# Side-chain replacements in an antibody Fv directed at a Rap1a/Tai family immunity protein

Target, an alphaproteobacterial Rap1a/Tai family immunity protein (possibly one domain): MKKLALMLALAGGPAAAQMITANELYDICAQTTDVEVAECYAYATGAHEAFSDAGRLGGLDKYCPPREASNAEIPRLFGQYLRQNQNTADWGASTVIYLALLDAYPCQ

Starting Fv: VH: QVQLVQSGAEVKKPGSSVKVSCKASGGSLFGRAISWVRQAPGQGLEWMGGINHIIGDVNYAQKFQGRVTITADESTSTAYMELSSLRSEDTAVYYCARGGKDTSNALAIWGQGTMVTVSS VL: DIQMTQSPSTLSASVGDRVTITCRASRDIDKNLAWYQQKPGKAPKLLIYLASTLQSGVPSRFSGSGSGTEFTLTISSLQPDDFATYYCQQYVDRTRLTFGGGTKVEIK

Co-folded model of the target and the binder:
Amino acid sequence: MKKLALMLALAGGPAAAQMITANELYDICAQTTDVEVAECYAYATGAHEAFSDAGRLGGLDKYCPPREASNAEIPRLFGQYLRQNQNTADWGASTVIYLALLDAYPCQ
Amino acid sequence: QVQLVQSGAEVKKPGSSVKVSCKASGGSLFGRAISWVRQAPGQGLEWMGGINHIIGDVNYAQKFQGRVTITADESTSTAYMELSSLRSEDTAVYYCARGGKDTSNALAIWGQGTMVTVSS
Amino acid sequence: DIQMTQSPSTLSASVGDRVTITCRASRDIDKNLAWYQQKPGKAPKLLIYLASTLQSGVPSRFSGSGSGTEFTLTISSLQPDDFATYYCQQYVDRTRLTFGGGTKVEIK
């Protein structure tokens, strides 16, 4: 039941929580107002924290950020992944963030 | 107060390249898109392209596609614009600019401009 | 690209005159329009964004109106400091910003 409960917990932050697609998050992160910048970072950080906890509890495959990695890089990794994997544009934004983090931060 | 400080004036020969820097100082720098805008003597403003550092998104005006490269270095709070294959028509003042807190891509903050002169 | 057409290209006026400058977009940009003032040898200065919102520090004699495709900048009583060139700019398309051709306001 950890995987099911975790999937529900990975809905993201308040500004981007509800069924937001990868394309919709990309457009939020591409804006430049303080509100949208805060929404972008909050969503990406929230998704990362939930997936990282799921990996520690054995519910998902882990990824391994280097010690010096910053949460500020997560939107960039997400954007890079989506541009390289356009078939995921209509997928859930949190799912695409997870895939981007797996790709960028493999465990040794 | 955020300020955008650009590199100094340059004189270039046709066919060469120029790289102009734009450094943010006095505050939070790169949370926002940086646009590059040029102005030939006596002419209007012309958007060349921009970079959104957050998402890593780079966009170019069609006129400059293939000749312009826009990059950023987060660690130094500096954006760069490189224009290649220079012609006399590229003689202009080159500005970097960004939105303010609530202005989106309405460009509230401008660098001082960099004069690039292309002459043979 | 969205074409921005300003008129007039040059305007002669006296101190105290009411000045109106127009800007037309080639397609609907909602209220995503900015106005700039530029004096010779200086960078442009943002006056108005969202078609009608006055930027901080801009005198109240400046006002903007319009939505969709038709926009105006009005100076209610022209001052000596207002002789300059004015530009409109759309930002509905964040990937392709475009400026109007400019309106030079000169002493009559």
């Amino acid at each position: 039941m950890k995987k099911l409960a975790l999937m529900l917990a990975l809905a993201g932050g308040p500004a981007a929580a509800q069924m937001i697609t990868a394309n919709e998050l990309y457009d939020i992160c591409a804006q430049t107002t303080d509100v949208e910048v805060a929404e972008c970072y909050a969503y990406a950080t929230g998704a990362h924290e939930a997936f990282s906890d799921a990996g520690r509890l054995g519910g998902l495959d882990k990824y391994c950020p280097p010690r010096e990695a910053s949460n500020a890089e997560i939107p960039r990794l997400f954007g890079q992944y989506l541009r390289q994997n356009q078939n995921t544009a209509d997928w859930g934004a949190s799912t695409v963030i997870y895939l981007a983090l797996l790709d960028a931060y493999p465990c040794q | 107060q955020v300020q955008l400080v650009q590199s100094g004036a340059e004189v270039k020969k046709p066919g060469s390249s120029v790289k102009v820097s734009c450094k943010a100082s006095g505050g939070s720098l790169f949370g926002r898109a940086i646009s590059w805008v040029r102005q030939a003597p006596g002419q209007g403003l012309e958007w060349m392209g921009g970079i959104n550092h957050i998402i890593g998104d780079v966009n170019y005006a069609q006129k400059f596609q293939g000749r312009v490269t826009i990059t950023a270095d987060e660690s130094t709070s500096t954006a760069y614009m490189e224009l290649s294959s220079l012609r006399s028509e590229d003689t202009a003042v080159y500005y970097c600019a960004r939105g303010g807190k609530d202005t989106s891509n309405a460009l509230a903050i401008w660098g001082q401009g960099t004069m690039v002169t292309v002459s043979s | 690209d969205i074409q921005m057409t300003q008129s007039p290209s040059t305007l002669s006026a006296s101190v105290g005159d009411r000045v109106t400058i127009t800007c037309r977009a080639s397609r609907d940009i909602d209220k995503n329009l900015a106005w700039y003032q530029q004096k010779p040898g200086k960078a442009p200065k943002l006056l108005i964004y969202l078609a009608s919102t006055l930027q901080s520090g801009v005198p109240s004699r400046f006002s903007g109106s319009g939505s969709g495709t038709e926009f105006t900048l009005t100076i209610s009583s022209l001052q000596p400091d207002d002789f300059a060139t004015y530009y409109c700019q759309q930002y509905v398309d964040r990937t392709r910003l475009t400026f109007g051709g400019g309106t030079k306001v000169e002493i009559k």

The site is largely helical, spanning N23 to Y41 and P75 to R83, with a loop at Q31, T32 and T33. Binder residues are prefixed HC (heavy chain) or LC (light chain), and unprefixed residues belong to the target. Numbering runs sequentially along each chain.

All structures and outcomes here come from computation, and no affinity has been measured. Each round modifies the incumbent, the best design so far, and is compared with it.

## Round 1: HC I55F

With HC I55F, in CDR-H2, predicted affinity decreases sharply. The isoleucine nestles among Y26, C29, A30, P75, F78 and G79 while its backbone hydrogen-bonds to R83. The variant cannot be placed reliably, suggesting that a rigid ring is too bulky for this hydrophobic pocket.

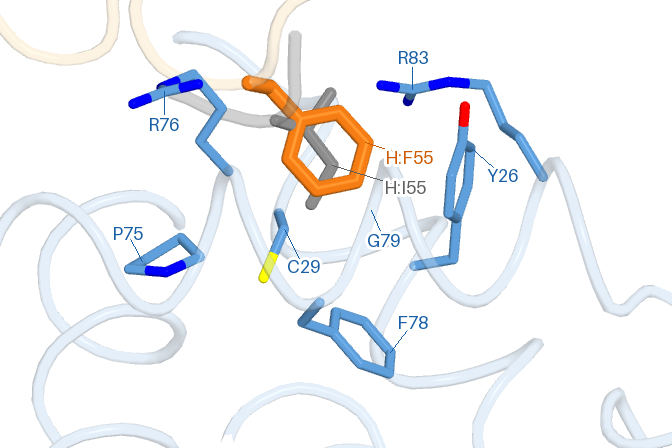
HC I55F near Y26, F78 and R83, with the old side chain gray, the new one orange and target residues blue. Dashes in these pictures mark polar contacts in a single prediction; the text follows the consensus of the predictions, so the two can differ.

## Round 2: HC G99S and HC S104P

Pairing HC G99S with HC S104P in CDR-H3 decreases predicted affinity, and the binding geometry becomes uncertain. The glycine has no stable target contact, but the HC S104 backbone hydrogen-bonds to T32. Proline may distort that backbone, although either replacement could be responsible.

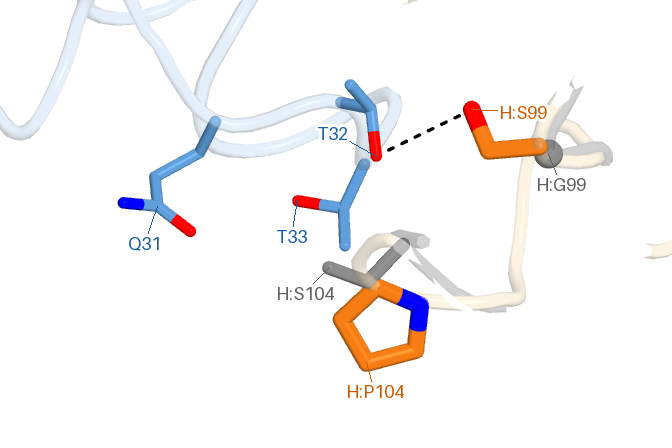
HC S104P and HC G99S beside Q31, T32 and T33.

## Round 3: HC R32T and HC S104Y

Predicted affinity decreases with HC R32T and HC S104Y. The CDR-H1 arginine lies against T32 and forms a salt bridge with D34, which short, neutral threonine cannot reproduce. Tyrosine may also crowd the target loop, but no dependable complex emerges to check this.

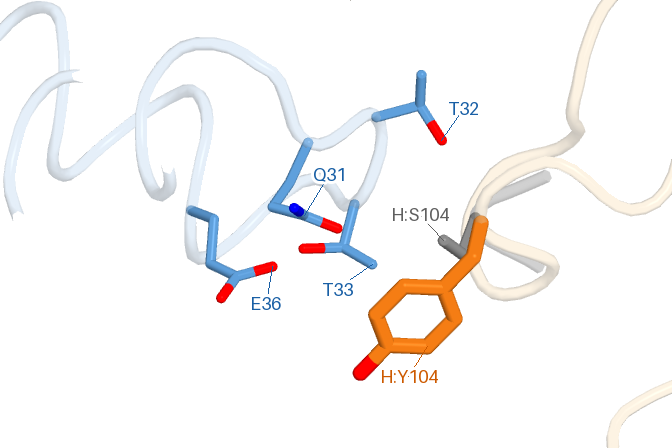
HC S104Y near Q31, T32, T33 and E36.

## Round 4: HC R32K and HC K101Y

Together, HC R32K and HC K101Y bring a large decrease in predicted affinity and leave the docking unresolved. Both original residues engage D34, HC K101 (CDR-H3) through packing and a backbone-to-backbone hydrogen bond. Lysine at HC 32 keeps the charge but lacks arginine's forked hydrogen-bonding group, and tyrosine may be too large at HC 101.

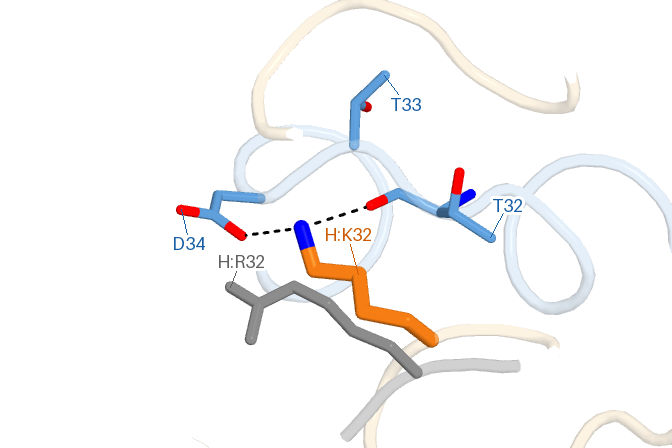
HC R32K alongside T32, T33 and D34.

## Round 5: HC I54Y and HC I55W

The double replacement HC I54Y and HC I55W decreases predicted affinity steeply. HC I54 rests on V37, Y41 and P75 and shares a backbone hydrogen bond with R76. No credible arrangement is found for the variant, probably because two large aromatics overfill the space the isoleucines occupy.

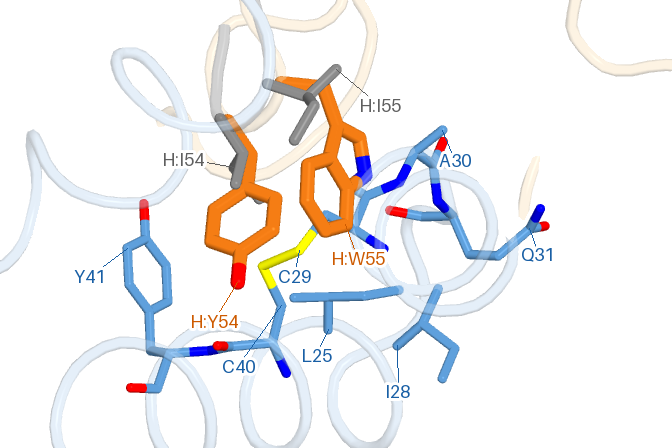
HC I54Y and HC I55W overlaid near C29, A30, C40 and Y41.

## Round 6: HC N52F

HC N52F, in CDR-H2, causes a large decrease in predicted affinity. Asparagine touches A30 and hydrogen-bonds to its backbone. Phenylalanine has no polar group for that bond, which may explain why the variant has no well-defined position on the target.

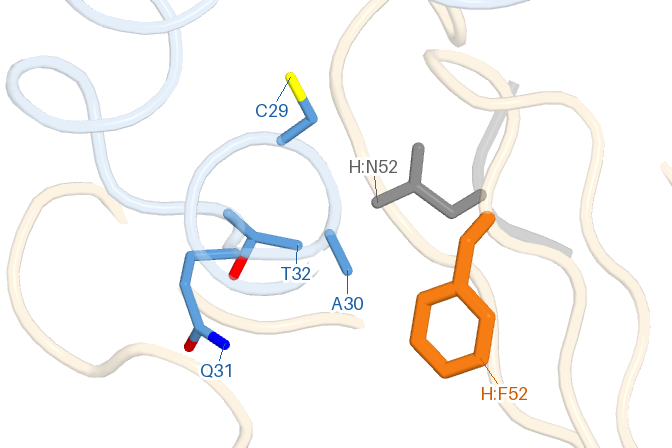
HC N52F next to C29, A30 and Q31.

## Round 7: HC N52T and HC S104T

When HC N52T accompanies HC S104T, predicted affinity decreases and the modelled complex is unreliable. Threonine at HC 52 may be too short to reach the A30 backbone, though added branching at HC 104, beside T32, could also contribute.

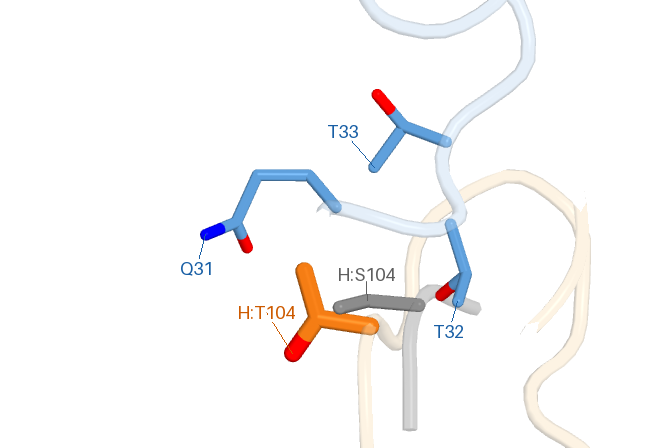
HC S104T with Q31, T32 and T33.

## Round 8: HC G56Q

HC G56Q, in CDR-H2, leaves predicted affinity essentially unchanged. The glycine's backbone hydrogen bond to R83 gives way to glutamine packing against R76, and HC I54 loses its backbone bond to R76. Gain and losses appear to cancel, and the incumbent stays.

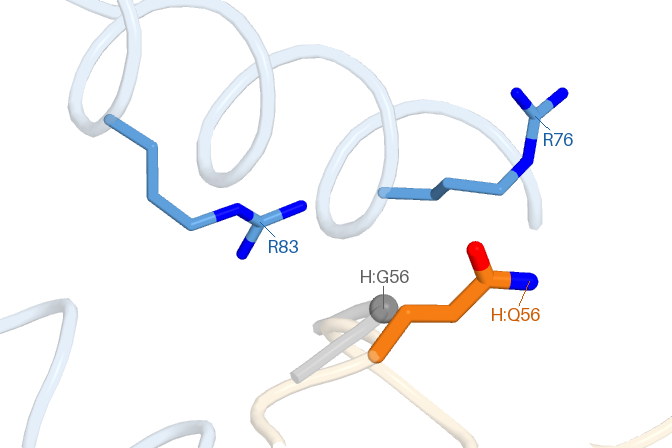
HC G56Q near R76 and R83.

## Round 9: HC I54R and HC D57W

Predicted affinity decreases greatly on combining HC I54R with HC D57W. Arginine brings charge to the nonpolar patch at V37 and P75, while tryptophan removes an aspartate that touches and hydrogen-bonds to Y26. Either could be disruptive, and the variant's placement is too doubtful to say which.

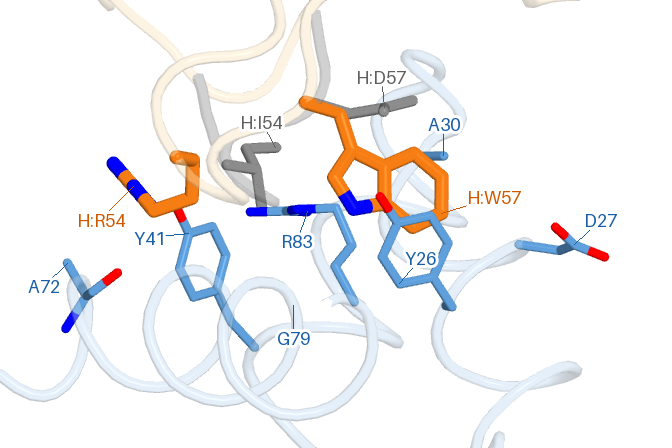
HC I54R and HC D57W overlaid near Y26, Y41 and R83.

## Round 10: HC K101S

With HC K101S, predicted affinity increases greatly. Serine retains both the packing and the backbone hydrogen bond with D34, so the contacts do not explain the gain. Possibly a small side chain lets the loop settle more easily. This variant becomes the incumbent.

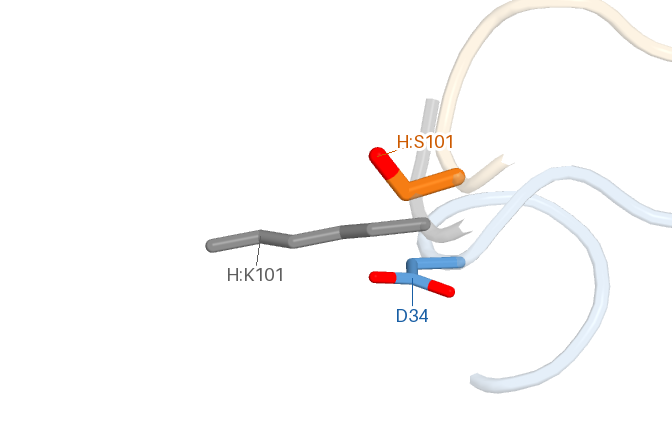
HC K101S beside D34.

## Round 11: HC D57Q and HC T103S

A large decrease in predicted affinity follows HC D57Q with HC T103S. Glutamine still hydrogen-bonds to Y26 but no longer packs against it, and HC 103 only grazes T33 in either form. Elsewhere, HC R32 loses packing with V37, as does HC N52 with A30. Removing negative charge near R83 may matter, although that replacement is not tested alone.

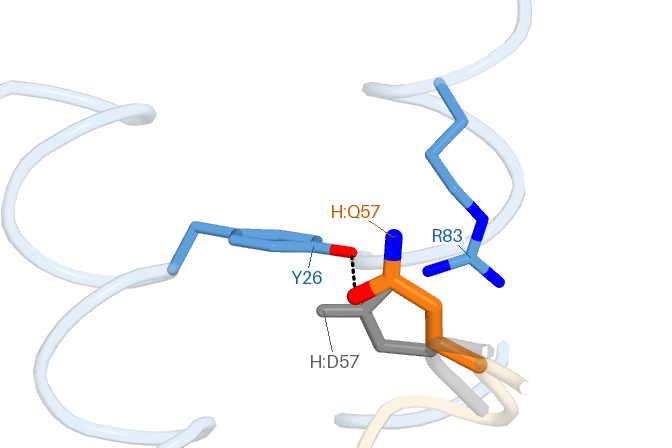
HC D57Q near Y26 and R83.

## Round 12: HC F30L and HC D57E

HC F30L with HC D57E increases predicted affinity. Glutamate preserves the charge, hydrogen bond and packing at Y26, while HC 30 (CDR-H1) makes no lasting contact before or after. The V37 and A30 packing lost in round 11 is lost here too, so it probably did not drive that decrease. The contacts leave the gain unexplained, and both replacements are carried forward.

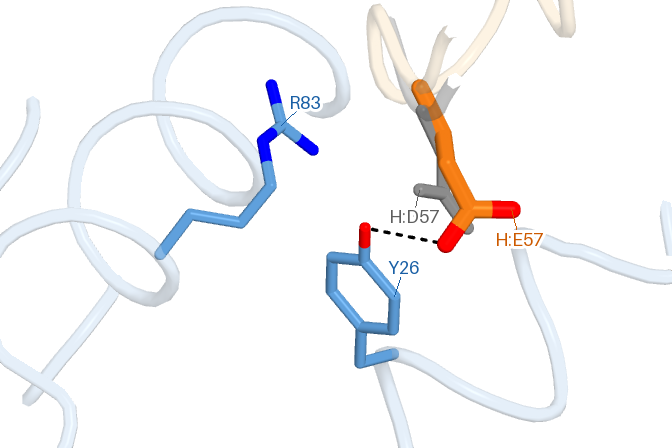
HC D57E near Y26 and R83.

## Round 13: HC S104G and LC K31N

Predicted affinity holds about steady with HC S104G and LC K31N. Glycine maintains the backbone hydrogen bond to T32, suggesting that the serine hydroxyl is dispensable here. LC 31 (CDR-L1) has no stable contact either way, while LC R94 gains a salt bridge with D27. Neither replacement is kept.

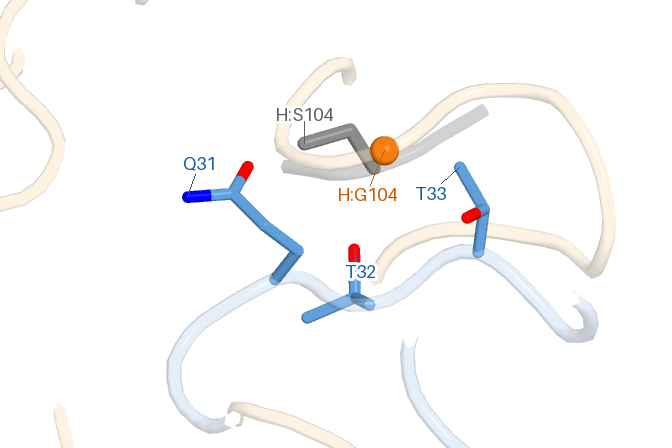
HC S104G beside Q31, T32 and T33.

## Round 14: HC G99Q and LC V92Y

Introducing HC G99Q and LC V92Y decreases predicted affinity sharply. Glutamine adds packing and a hydrogen bond with T32, whereas LC 92 (CDR-L3) remains without a stable contact. The contacts cannot account for the drop, but either larger side chain might strain the binder's loops.

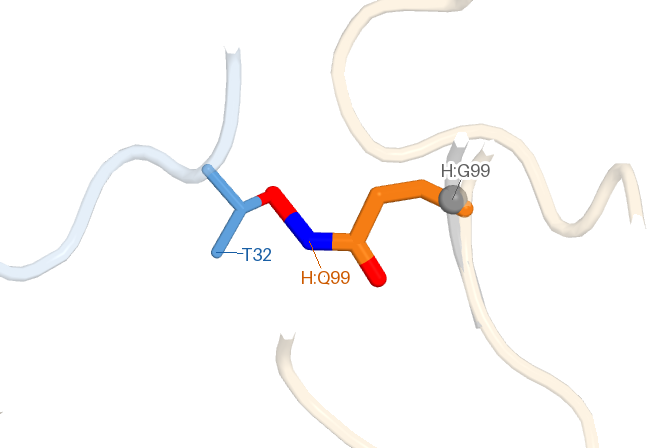
HC G99Q next to T32.

## Round 15: HC N52G and HC D102G

For HC N52G plus HC D102G, predicted affinity decreases greatly, with no trustworthy binding mode. The first removes the amide that addresses the A30 backbone, and the second an aspartate that merely brushes T33. Two new glycines may also loosen the loops.

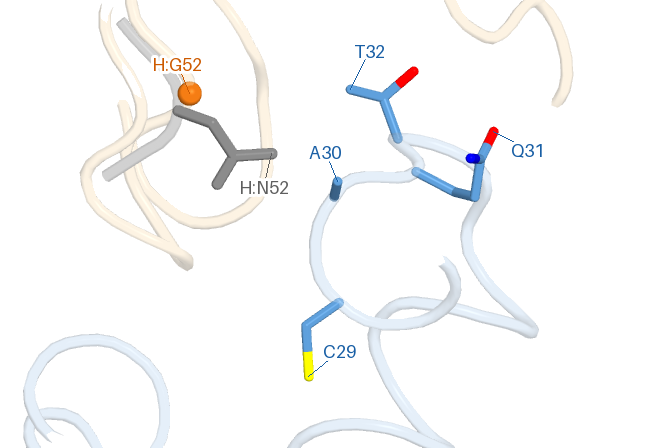
HC N52G near C29, A30 and Q31.

## Round 16: HC V58I and LC D93N

Predicted affinity increases with HC V58I and LC D93N. Neither original residue has a stable target contact, nor does the new isoleucine, but LC N93 hydrogen-bonds to Q31. HC S104 also gains a bond to Q31, and LC R94 trades packing on A30 for bonds to N23 and its backbone. This polar network plausibly underlies the gain, though the replacements are not separated. Both join the incumbent.

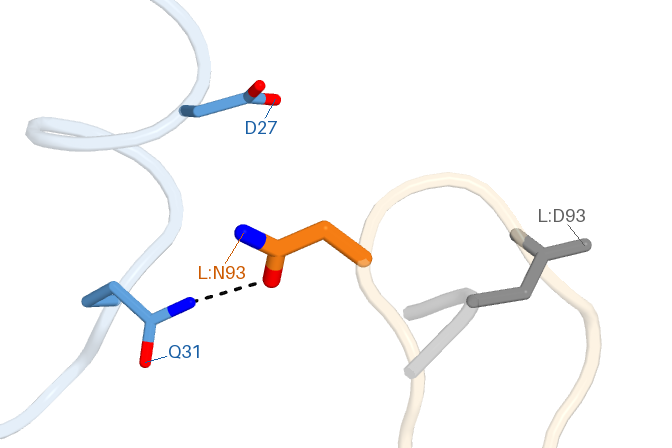
LC D93N near D27 and Q31, with the old binder superimposed on the new pose.

## Round 17: HC G100R and HC N105Y

The CDR-H3 pair HC G100R and HC N105Y decreases predicted affinity. Arginine loses the glycine's faint contact with T32, while tyrosine packs against T32, which asparagine only skimmed. LC R94 returns to A30, but hydrogen bonds disappear from HC S104 to T32, LC N93 to Q31, and LC R94 to the N23 backbone. The added bulk seems to displace this network.

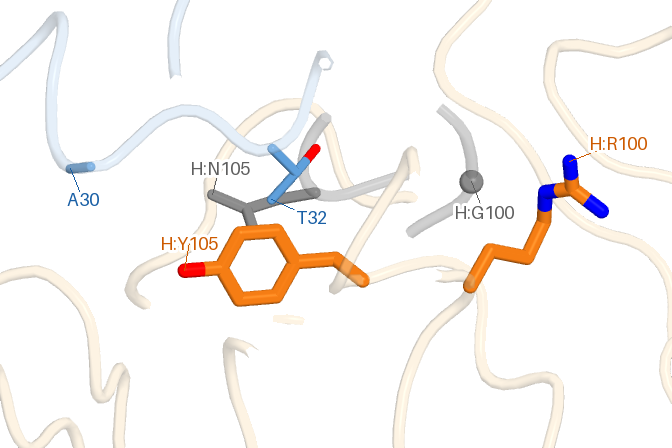
HC N105Y and HC G100R near A30 and T32.

## The final design and the target's preferences

The best design is that of round 16, carrying HC F30L, HC D57E, HC V58I, HC K101S and LC D93N. Its modelled interface is confident, and its predicted affinity is far above that of the starting Fv.

Final Fv: VH: QVQLVQSGAEVKKPGSSVKVSCKASGGSLLGRAISWVRQAPGQGLEWMGGINHIIGEINYAQKFQGRVTITADESTSTAYMELSSLRSEDTAVYYCARGGSDTSNALAIWGQGTMVTVSS VL: DIQMTQSPSTLSASVGDRVTITCRASRDIDKNLAWYQQKPGKAPKLLIYLASTLQSGVPSRFSGSGSGTEFTLTISSLQPDDFATYYCQQYVNRTRLTFGGGTKVEIK

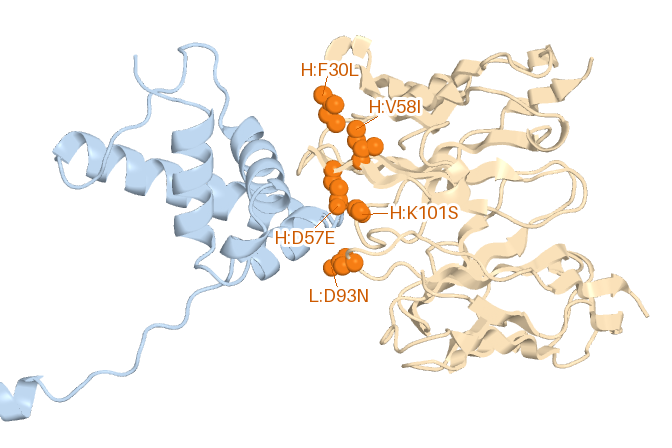
The final complex, with the target pale blue, the binder pale orange and the changed side chains as orange spheres.

The predictions favor aliphatic side chains at the core, with HC I54 on V37 and HC I55 on Y26, C29 and A30, flanked by CDR-H2 backbone bonds to R76 and R83. Around these they favor asparagine at HC 52 for the A30 backbone, an acid at HC 57 for Y26, and arginine at HC 32 for D34. Small residues suit HC 101 and HC 104, whose backbones meet D34 and T32. In the light chain, a neutral amide at LC 93 reaches Q31, and LC R94 engages N23, Y26 and D27.

The predictions disfavor aromatics at HC 52 and HC 55. On evidence from paired replacements only, they also disfavor bulk or charge at HC 54, loss of the HC 57 acid or HC 32 arginine, and larger CDR-H3 side chains near the Q31 to T33 loop, even when these add contacts.